# Changing an antibody Fv against a hemerythrin-like protein

The target was a hemerythrin-like domain-containing protein from Pseudomonadota. Its site lay almost entirely on helices, where acidic and basic side chains were interspersed with leucines, tyrosines and other nonpolar groups.

Target sequence: MQKTSELIWQDAQHQVLFEILDDIRKPDSGTAVIQRLLEYTQTHFTLEERYMELVNFPGREVHIRAHDHFRDEIEKLLMHDQQYDALFMGVISTYLTEWLKRHVLGIDKDLEAFILASSVK

Starting antibody Fv: VH: EVQLVESGAEVKKPGSSVKVSCKASGYTFSRYILHWVRQAPGQGLEWMGGILPRYGLAYYAQKFQGRVTITADESTSTAYMELSSLRSEDTAVYYCARLYYDDVELKAVWGQGTTVTVSS VL: QSALTQPASVSGSLGQSVTISCTGTSSDVGRLKLVSWYQQHPGKAPNLMIYETARASGVSNRFSGSKSGNTASLTISGLQAEDEADYYCSSYAKKDPRVFGGGTKLTVL

Modelled complex:
């Protein structure tokens, strides 16, 4: 994935998320990779949400709702943990990857700019 | 501040079952997968399974499929691991753990461990 | 059968550096991702030292983690007596969201 942020930690965490999403489409993927996606998503979003609080980010509520939506989509996959075929897993991986691209290159840029302008970095 | 407190040591006979509890405090219990990891004497760490408490969704290592049942009670913030058909090889320390890391203030947290001894 | 291979033991003298390796050894692991390192002293629960590329809170900068290809490394510089412990790497595999290496006993000479 191309660079997503000038914040080294944010870009690095975004790249890890995209790598996990790629693993979902690989043969023999299942609940193990989805569980790791959920856990890393929680780590990443928790850190972003802590920064939003620290810098009094005005878009905080809208941004948190976007995070909750993505998290809920992952949880739905875990709730319906039946054997998914490879085509379905490929479709889901593509869907979540495109959602994440729009998020990190969209509203995440506002957060990035606000953090870079702050003393918190 | 985040704490995981496990139930006391157990001595069991082969063929019986053991149920270990893990009471969580200091974090939102329902939102994080709680893991179970065991360690036999002189051996390494072995992941057994985990649970996402919000939905009661338990996941098991292939090695333990069919013998382990993991459950959670949100009202008491307590998880349980039950291992059935015990053998002497199941003698180990059993840990619950939240293996999440947040580089602000939250860390991976392990219970103190529950020693289960299986002997005839 | 561990999907992650670590040396059974390593040793180093006080003040020296040691490196502990962790290699994915089966097709189930693939490339190492989300590698963590745990330190365990006798009778104690494991303690997180490294999560992915970051040191856990409170961990000395003498500890560092790196990865190249399918091998992750934990390097401990300026060895001290309290570093004598067992060290475990962790990652995930196709079927299990958490796998641990077999562990490495570090002896400080």
């Amino acid at each position: 994935m191309q660079k997503t942020s000038e914040l080294i930690w944010q870009d690095a965490q975004h790249q890890v998320l995209f790598e996990i999403l790629d693993d979902i489409r690989k043969p023999d993927s299942g609940t193990a990779v989805i569980q790791r996606l959920l856990e890393y998503t929680q780590t990443h979003f928790t850190l972003e949400e802590r920064y939003m609080e620290l810098v009094n980010f005005p878009g905080r509520e809208v941004h948190i709702r976007a995070h909750d939506h993505f998290r809920d989509e992952i949880e739905k996959l875990l709730m319906h943990d039946q054997q998914y075929d490879a085509l379905f897993m490929g479709v889901i991986s593509t869907y979540l990857t495109e959602w994440l691209k729009r998020h990190v290159l969209g509203i995440d840029k506002d957060l990035e700019a606000f953090i870079l302008a702050s003393s918190v970095k | 501040e985040v704490q995981l407190v496990e139930s006391g040591a157990e001595v069991k006979k082969p063929g019986s079952s053991v149920k270990v509890s893990c009471k969580a405090s200091g974090y939102t219990f329902s939102r994080y997968i709680l893991h179970w990891v065991r360690q036999a004497p002189g051996q390494g760490l072995e992941w057994m399974g985990g649970i996402l408490p919000r939905y009661g969704l338990a996941y098991y290592a292939q090695k333990f499929q069919g013998r382990v049942t993991i459950t959670a009670d949100e009202s008491t913030s307590t998880a349980y691991m039950e291992l059935s058909s015990l053998r002497s090889e199941d003698t180990a320390v059993y840990y619950c753990a939240r293996l999440y890391y947040d580089d602000v203030e939250l860390k991976a947290v392990w219970g103190q461990g529950t020693t289960v001894t299986v002997s005839s | 059968q561990s999907a992650l291979t670590q040396p059974a033991s390593v040793s180093g003298s006080l003040g020296q550096s040691v490196t502990i390796s962790c290699t994915g050894t089966s097709s189930d692991v693939g490339r190492l991702k989300l590698v963590s390192w745990y330190q365990q002293h006798p009778g104690k629960a494991p303690n997180l030292m490294i999560y992915e590329t970051a040191r856990a809170s409170g961990v000395s900068n003498r500890f560092s983690g790196s990865k190249s290809g399918n091998t992750a490394s934990l390097t401990i510089s300026g060895l001290q007596a309290e570093d004598e412990a067992d060290y475990y790497c962790s990652s995930y595999a196709k079927k299990d969201p958490r796998v641990f290496g077999g562990g490495t006993k570090l002896t400080v000479l």

Every structure and every shift in binding described here came from a computational model judging predicted interfaces, and none was measured. Residues labelled heavy or light belong to the binder, and all others to the target. Numbering runs sequentially along each chain and follows no antibody scheme. Each candidate was compared with the baseline, the best design up to that point.

## Candidate 1: light Leu34Tyr, Glu52Phe, Pro97Asp and Arg98Glu

Tyrosine in place of light Leu34, phenylalanine in place of light Glu52, aspartate in place of light Pro97 and glutamate in place of light Arg98 were together predicted to be very harmful. Light Leu34 had rested against Val16, Ile20, Arg36 and Tyr40, while light Glu52 only grazed Val16. The backbone of light Pro97 had hydrogen-bonded to Arg36, and light Arg98 had formed a salt bridge with Glu39.

The model could not place this candidate reliably. New acidic groups near Glu39 may have been repelled, but no single change could be blamed.

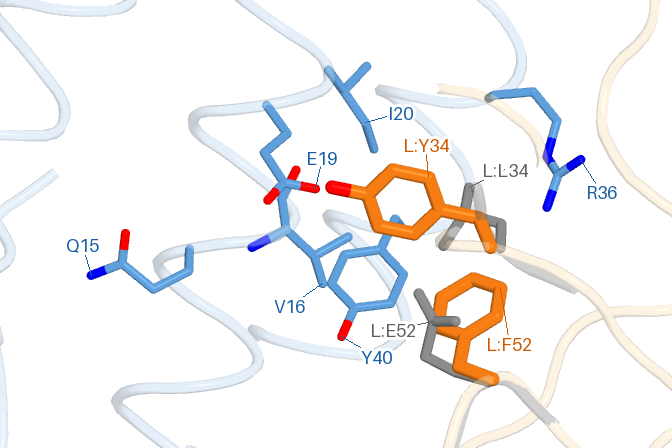
Light Leu34Tyr and Glu52Phe are laid onto the earlier pose near Val16, Ile20, Arg36 and Tyr40, with old side chains gray, new ones orange and target residues blue. Only one of the repeated predictions is pictured each time, with dashes for its possible hydrogen bonds; the text counts only contacts that most of the models share.

## Candidate 2: heavy Asp103Gly

With glycine in place of heavy Asp103, predicted affinity decreased sharply. The aspartate, in CDR-H3, had lain against Leu47, and no dependable complex emerged without it. Glycine allows more backbone motion, which may have unsettled the loop in this setting.

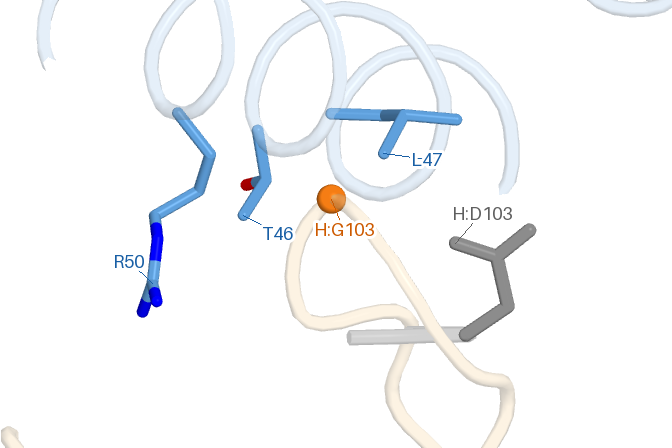
Heavy Asp103Gly is overlaid on the earlier pose beside Thr46, Leu47 and Arg50.

## Candidate 3: light Lys94Trp

Tryptophan in place of light Lys94 made the Fv far less likely to bind, by the model. This CDR-L3 lysine had only brushed Pro27, Asp28 and Ala32, and the candidate had no trustworthy placement. Such faint contacts did not explain the loss, though a bulky, rigid ring may have been hard to accommodate.

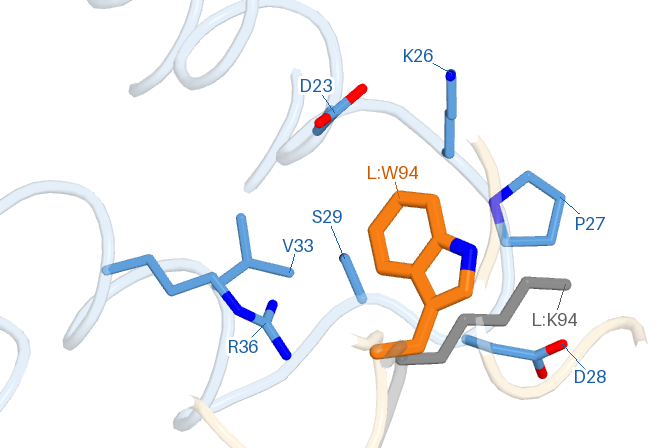
Light Lys94Trp appears with Pro27, Asp28, Val33 and Arg36.

## Candidate 4: heavy Tyr55Arg and light Leu34Gln

Arginine in place of heavy Tyr55, with glutamine in place of light Leu34, greatly increased predicted affinity. In CDR-H2, the tyrosine had hydrogen-bonded to Glu75. Arginine preserved its packing against Glu75 and Met79 and formed salt bridges with Asp72 and Glu75, a plausible match for this acidic patch. In CDR-L1, glutamine stayed against Val16 and Tyr40, gave up Ile20 and hydrogen-bonded to Arg36.

Elsewhere, heavy Arg31 gained a salt bridge to Asp68, while heavy His35 lost its hydrogen bond to Glu39. The changes were not separated here, and both entered the new baseline.

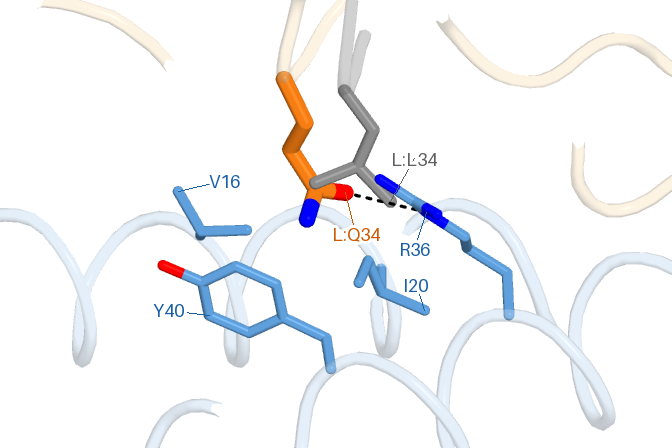
Light Leu34Gln is shown among Val16, Ile20, Arg36 and Tyr40.

## Candidate 5: heavy Arg54Gln and Leu57Ser

The model rated binding much less likely with glutamine in place of heavy Arg54 and serine in place of heavy Leu57. The arginine had paired with Asp72 and Glu75, and the leucine had covered Leu78 and Met79. No credible pose remained. Removing both a complementary charge and a hydrophobic contact probably undermined CDR-H2, in unknown proportions.

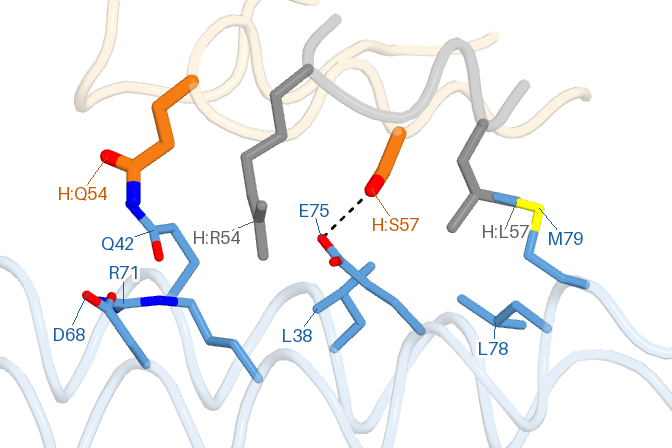
Heavy Arg54Gln and Leu57Ser are drawn with Arg71, Glu75, Leu78 and Met79.

## Candidate 6: heavy Asp103Gly

Glycine in place of heavy Asp103, now on the candidate 4 baseline, was predicted to be helpful. Here the aspartate had scarcely reached Leu47 and Arg50, whereas the glycine backbone hydrogen-bonded to Arg50. Heavy Tyr101 also settled against Thr43 and Leu47 and bonded to the Thr43 backbone, although heavy Arg31 lost its bridge to Asp68.

The change that had been very harmful in candidate 2 thus joined the baseline. Its effect apparently depended on context, with flexibility perhaps becoming useful once the side chain contributed little.

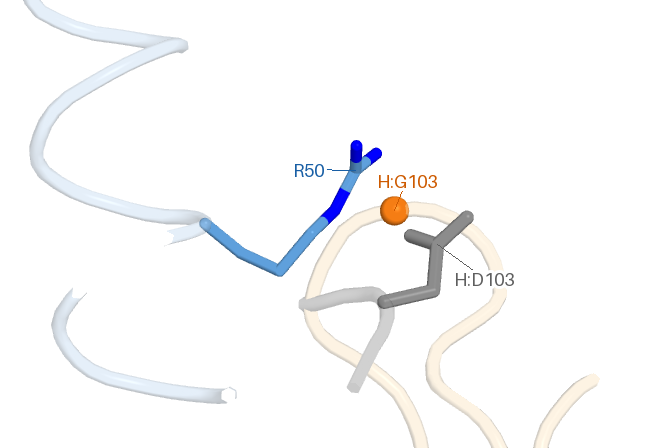
Heavy Asp103Gly is shown next to Arg50.

## Candidate 7: heavy Glu105Gly and light Gln34Leu

Predicted affinity decreased with glycine in place of heavy Glu105 and leucine in place of light Gln34. Leucine regained contact with Ile20 and Arg36, and heavy position 105 had no lasting contact in either form. However, the hydrogen bonds from heavy Tyr101 to Thr43 and heavy Gly103 to Arg50 disappeared. Another glycine may have loosened CDR-H3, though the leucine could also have contributed.

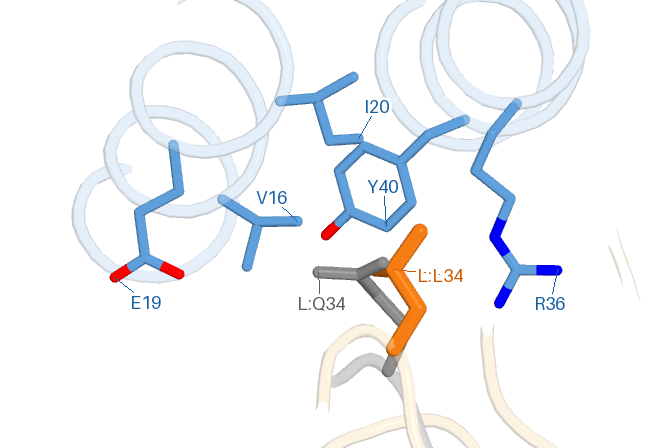
Light Gln34Leu appears with Val16, Ile20, Arg36 and Tyr40.

## Candidate 8: light Lys33Asn and Tyr92Met

Asparagine in place of light Lys33 and methionine in place of light Tyr92 were predicted to do substantial harm. The lysine had formed salt bridges with Glu19 and Asp23, while the tyrosine had hydrogen-bonded to Asp23 and leaned on Arg36. The model found no convincing arrangement, possibly because these acids had lost a positive partner and a hydroxyl donor together.

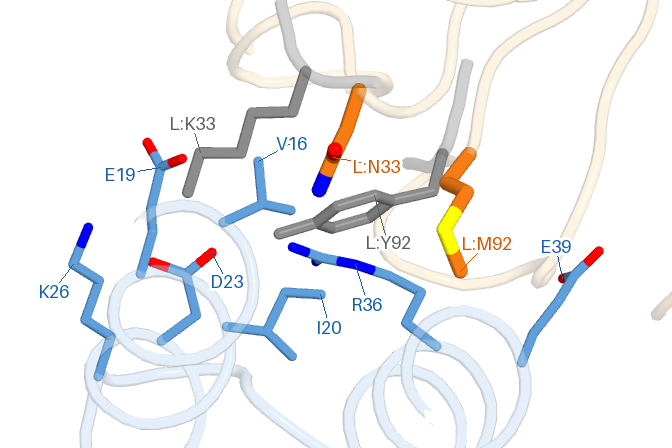
Light Lys33Asn and Tyr92Met are shown near Glu19, Asp23, Lys26 and Arg36.

## Candidate 9: heavy Arg31Asp

Aspartate in place of heavy Arg31 brought a large decrease in predicted affinity. This CDR-H1 position kept its backbone hydrogen bond to Gln42 and no longer held a positive charge near Arg71. Yet hydrogen bonds were lost from heavy Ile33 to Gln42, heavy Tyr101 to Thr43 and heavy Gly103 to Arg50. Relieving an apparent repulsion seemed to matter less than preserving how the heavy loops sat.

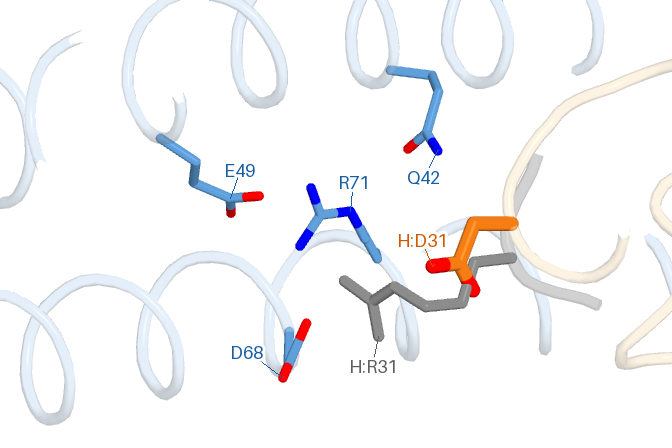
Heavy Arg31Asp is drawn with Gln42, Glu49, Asp68 and Arg71.

## Candidate 10: heavy Val104Trp

With tryptophan in place of heavy Val104, the Fv was less likely to bind, by the model. Valine had touched Leu47 and Tyr51, and the larger ring extended to Arg50 and Leu54 as well. Meanwhile, light Tyr92 lost its hydrogen bond to Asp23. The bulk may have shifted the Fv, but the contacts did not clearly explain the outcome.

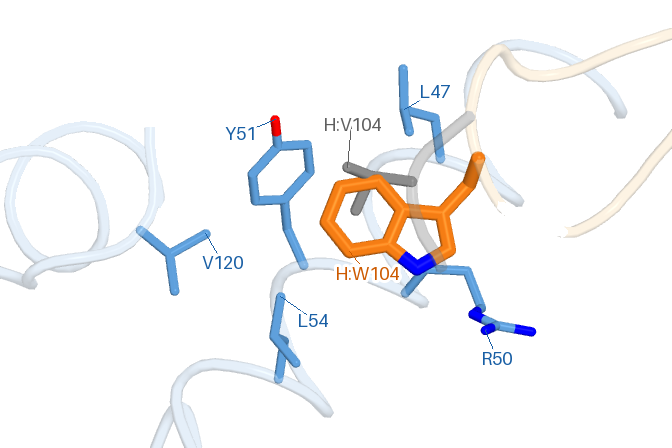
Heavy Val104Trp appears beside Leu47, Arg50, Tyr51 and Leu54.

## Candidate 11: heavy Leu106Pro with light Arg31Ser, Lys33Tyr and Gln34Leu

Proline in place of heavy Leu106, serine in place of light Arg31, tyrosine in place of light Lys33 and leucine in place of light Gln34 were predicted to be strongly harmful. Neither of the first two positions engaged the target consistently, before or after. Light Tyr33 met Ile20 and Arg36 and hydrogen-bonded to Asp23, but lacked the lysine's salt bridges. Light Leu34 retained only Tyr40.

Heavy Tyr32 and heavy Ile33 also lost interactions with Gln42. The missing charge or a proline-constrained CDR-H3 could have been responsible. Candidate 6 remained the baseline.

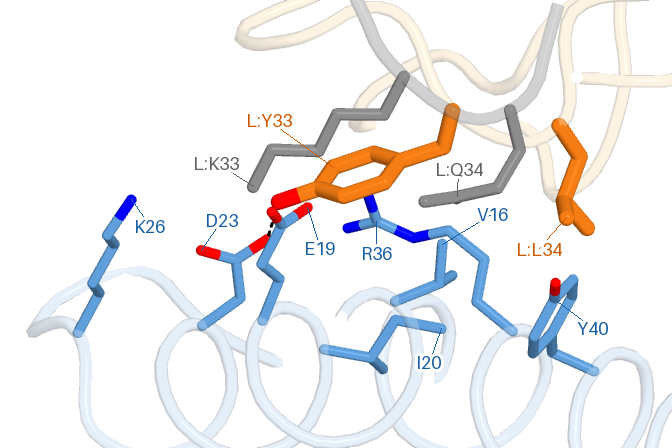
Light Lys33Tyr and Gln34Leu are shown with Glu19, Ile20, Asp23, Arg36 and Tyr40.

## Candidate 12: heavy Glu105Lys with light Arg31Ser, Lys33Arg and Asp96Gln

Lysine in place of heavy Glu105, serine in place of light Arg31, arginine in place of light Lys33 and glutamine in place of light Asp96 increased predicted affinity. Light Ser31 hydrogen-bonded to Glu19, where its predecessor had made no persistent contact. Light Arg33 kept the Glu19 salt bridge, met Val16 and no longer sat close to Lys26, although both it and light Tyr92 lost their links to Asp23.

Heavy Lys105 held no stable contact, and light position 96 still only skimmed Ala32. A better fit around Glu19 was one possible explanation, but no change was isolated. All four passed into the baseline.

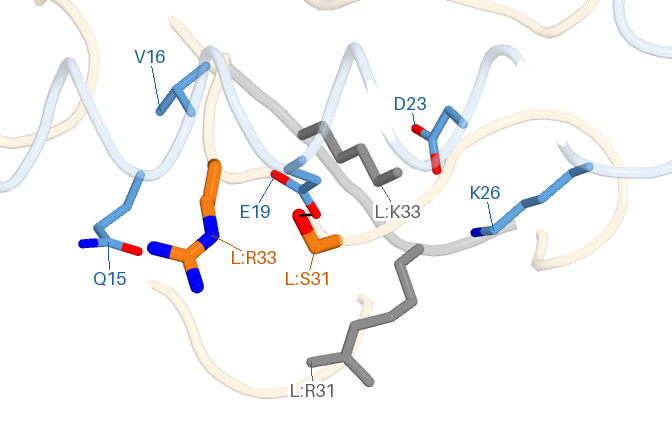
Light Lys33Arg and Arg31Ser are drawn near Val16, Glu19, Asp23 and Lys26.

## Candidate 13: heavy Ile33Asn

Asparagine in place of heavy Ile33 was predicted to be harmful. Isoleucine had nestled against Leu38, Glu39 and Gln42, with a backbone hydrogen bond to Gln42. Asparagine made only glancing contact with Gln35, suggesting that this spot suited a larger, nonpolar side chain.

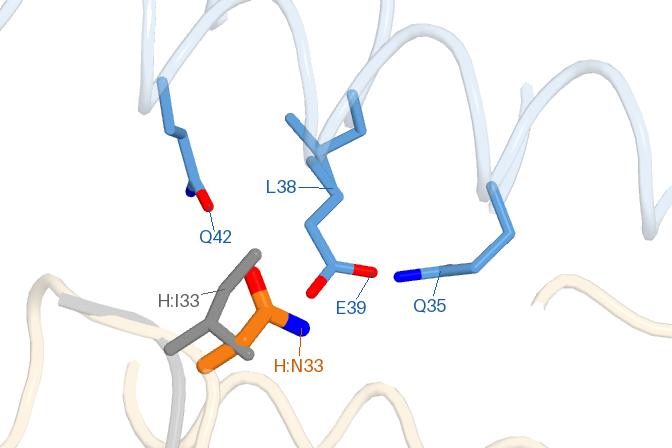
Heavy Ile33Asn appears with Gln35, Leu38, Glu39 and Gln42.

## Candidate 14: heavy Ile33Val and Arg54Leu

Valine in place of heavy Ile33, with leucine in place of heavy Arg54, left the Fv much less likely to bind, by the model. Valine shortened the side chain that had met Leu38, Glu39 and Gln42, and leucine could not reproduce the salt bridge to Glu75. No reliable complex was predicted. As in candidate 5, losing heavy Arg54 was a suspect, though it was never tested alone.

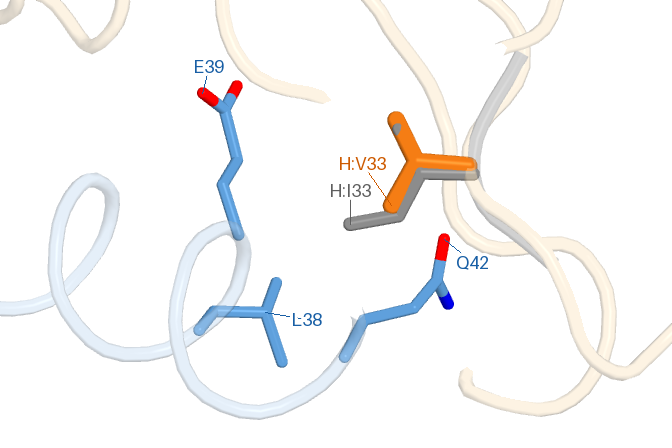
Heavy Ile33Val is laid onto the earlier pose beside Leu38, Glu39 and Gln42.

## The final design

Candidate 12 was the best overall and was far more likely to bind than the start, by the model. Its confidently predicted complex carried heavy Arg55, Gly103 and Lys105, together with light Ser31, Arg33, Gln34 and Gln96.

Final sequence: VH: EVQLVESGAEVKKPGSSVKVSCKASGYTFSRYILHWVRQAPGQGLEWMGGILPRRGLAYYAQKFQGRVTITADESTSTAYMELSSLRSEDTAVYYCARLYYDGVKLKAVWGQGTTVTVSS VL: QSALTQPASVSGSLGQSVTISCTGTSSDVGSLRQVSWYQQHPGKAPNLMIYETARASGVSNRFSGSKSGNTASLTISGLQAEDEADYYCSSYAKKQPRVFGGGTKLTVL

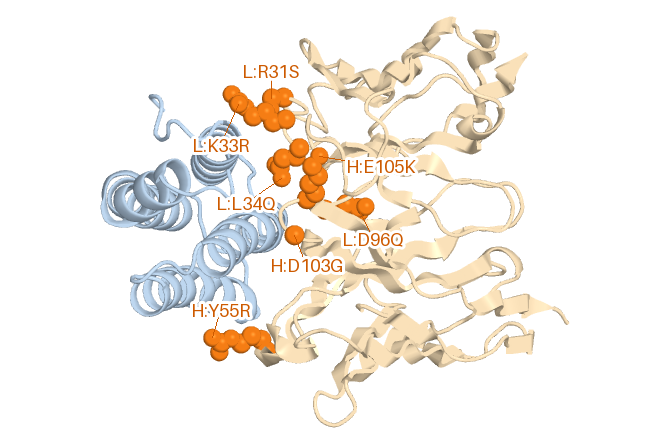
The whole final complex shows the target in pale blue and the binder in pale orange, with side chains that differ from the start as orange spheres.

## What this target wanted from a binder

The predictions favored positive side chains facing the target's acids: heavy Arg54 and Arg55 at the Asp72 and Glu75 patch, light Arg33 at Glu19, and light Arg98 at Glu39. They favored aliphatic packing from heavy Ile33 at Leu38, heavy Leu57 at Leu78, and a compact heavy Val104 at Leu47 and Tyr51. Neutral polar groups completed the interface, with light Ser31 at Glu19, light Gln34 at Arg36 and heavy Tyr101 at Thr43. Heavy Gly103 bonded to Arg50, but helped only after other changes were in place.

The predictions disfavored aspartate at heavy position 31, asparagine at heavy position 33, and tryptophan at heavy position 104 or light position 94. Combinations that stripped positive charge from heavy position 54 or light positions 33 or 98 also fared badly, although grouped changes left each position's share uncertain.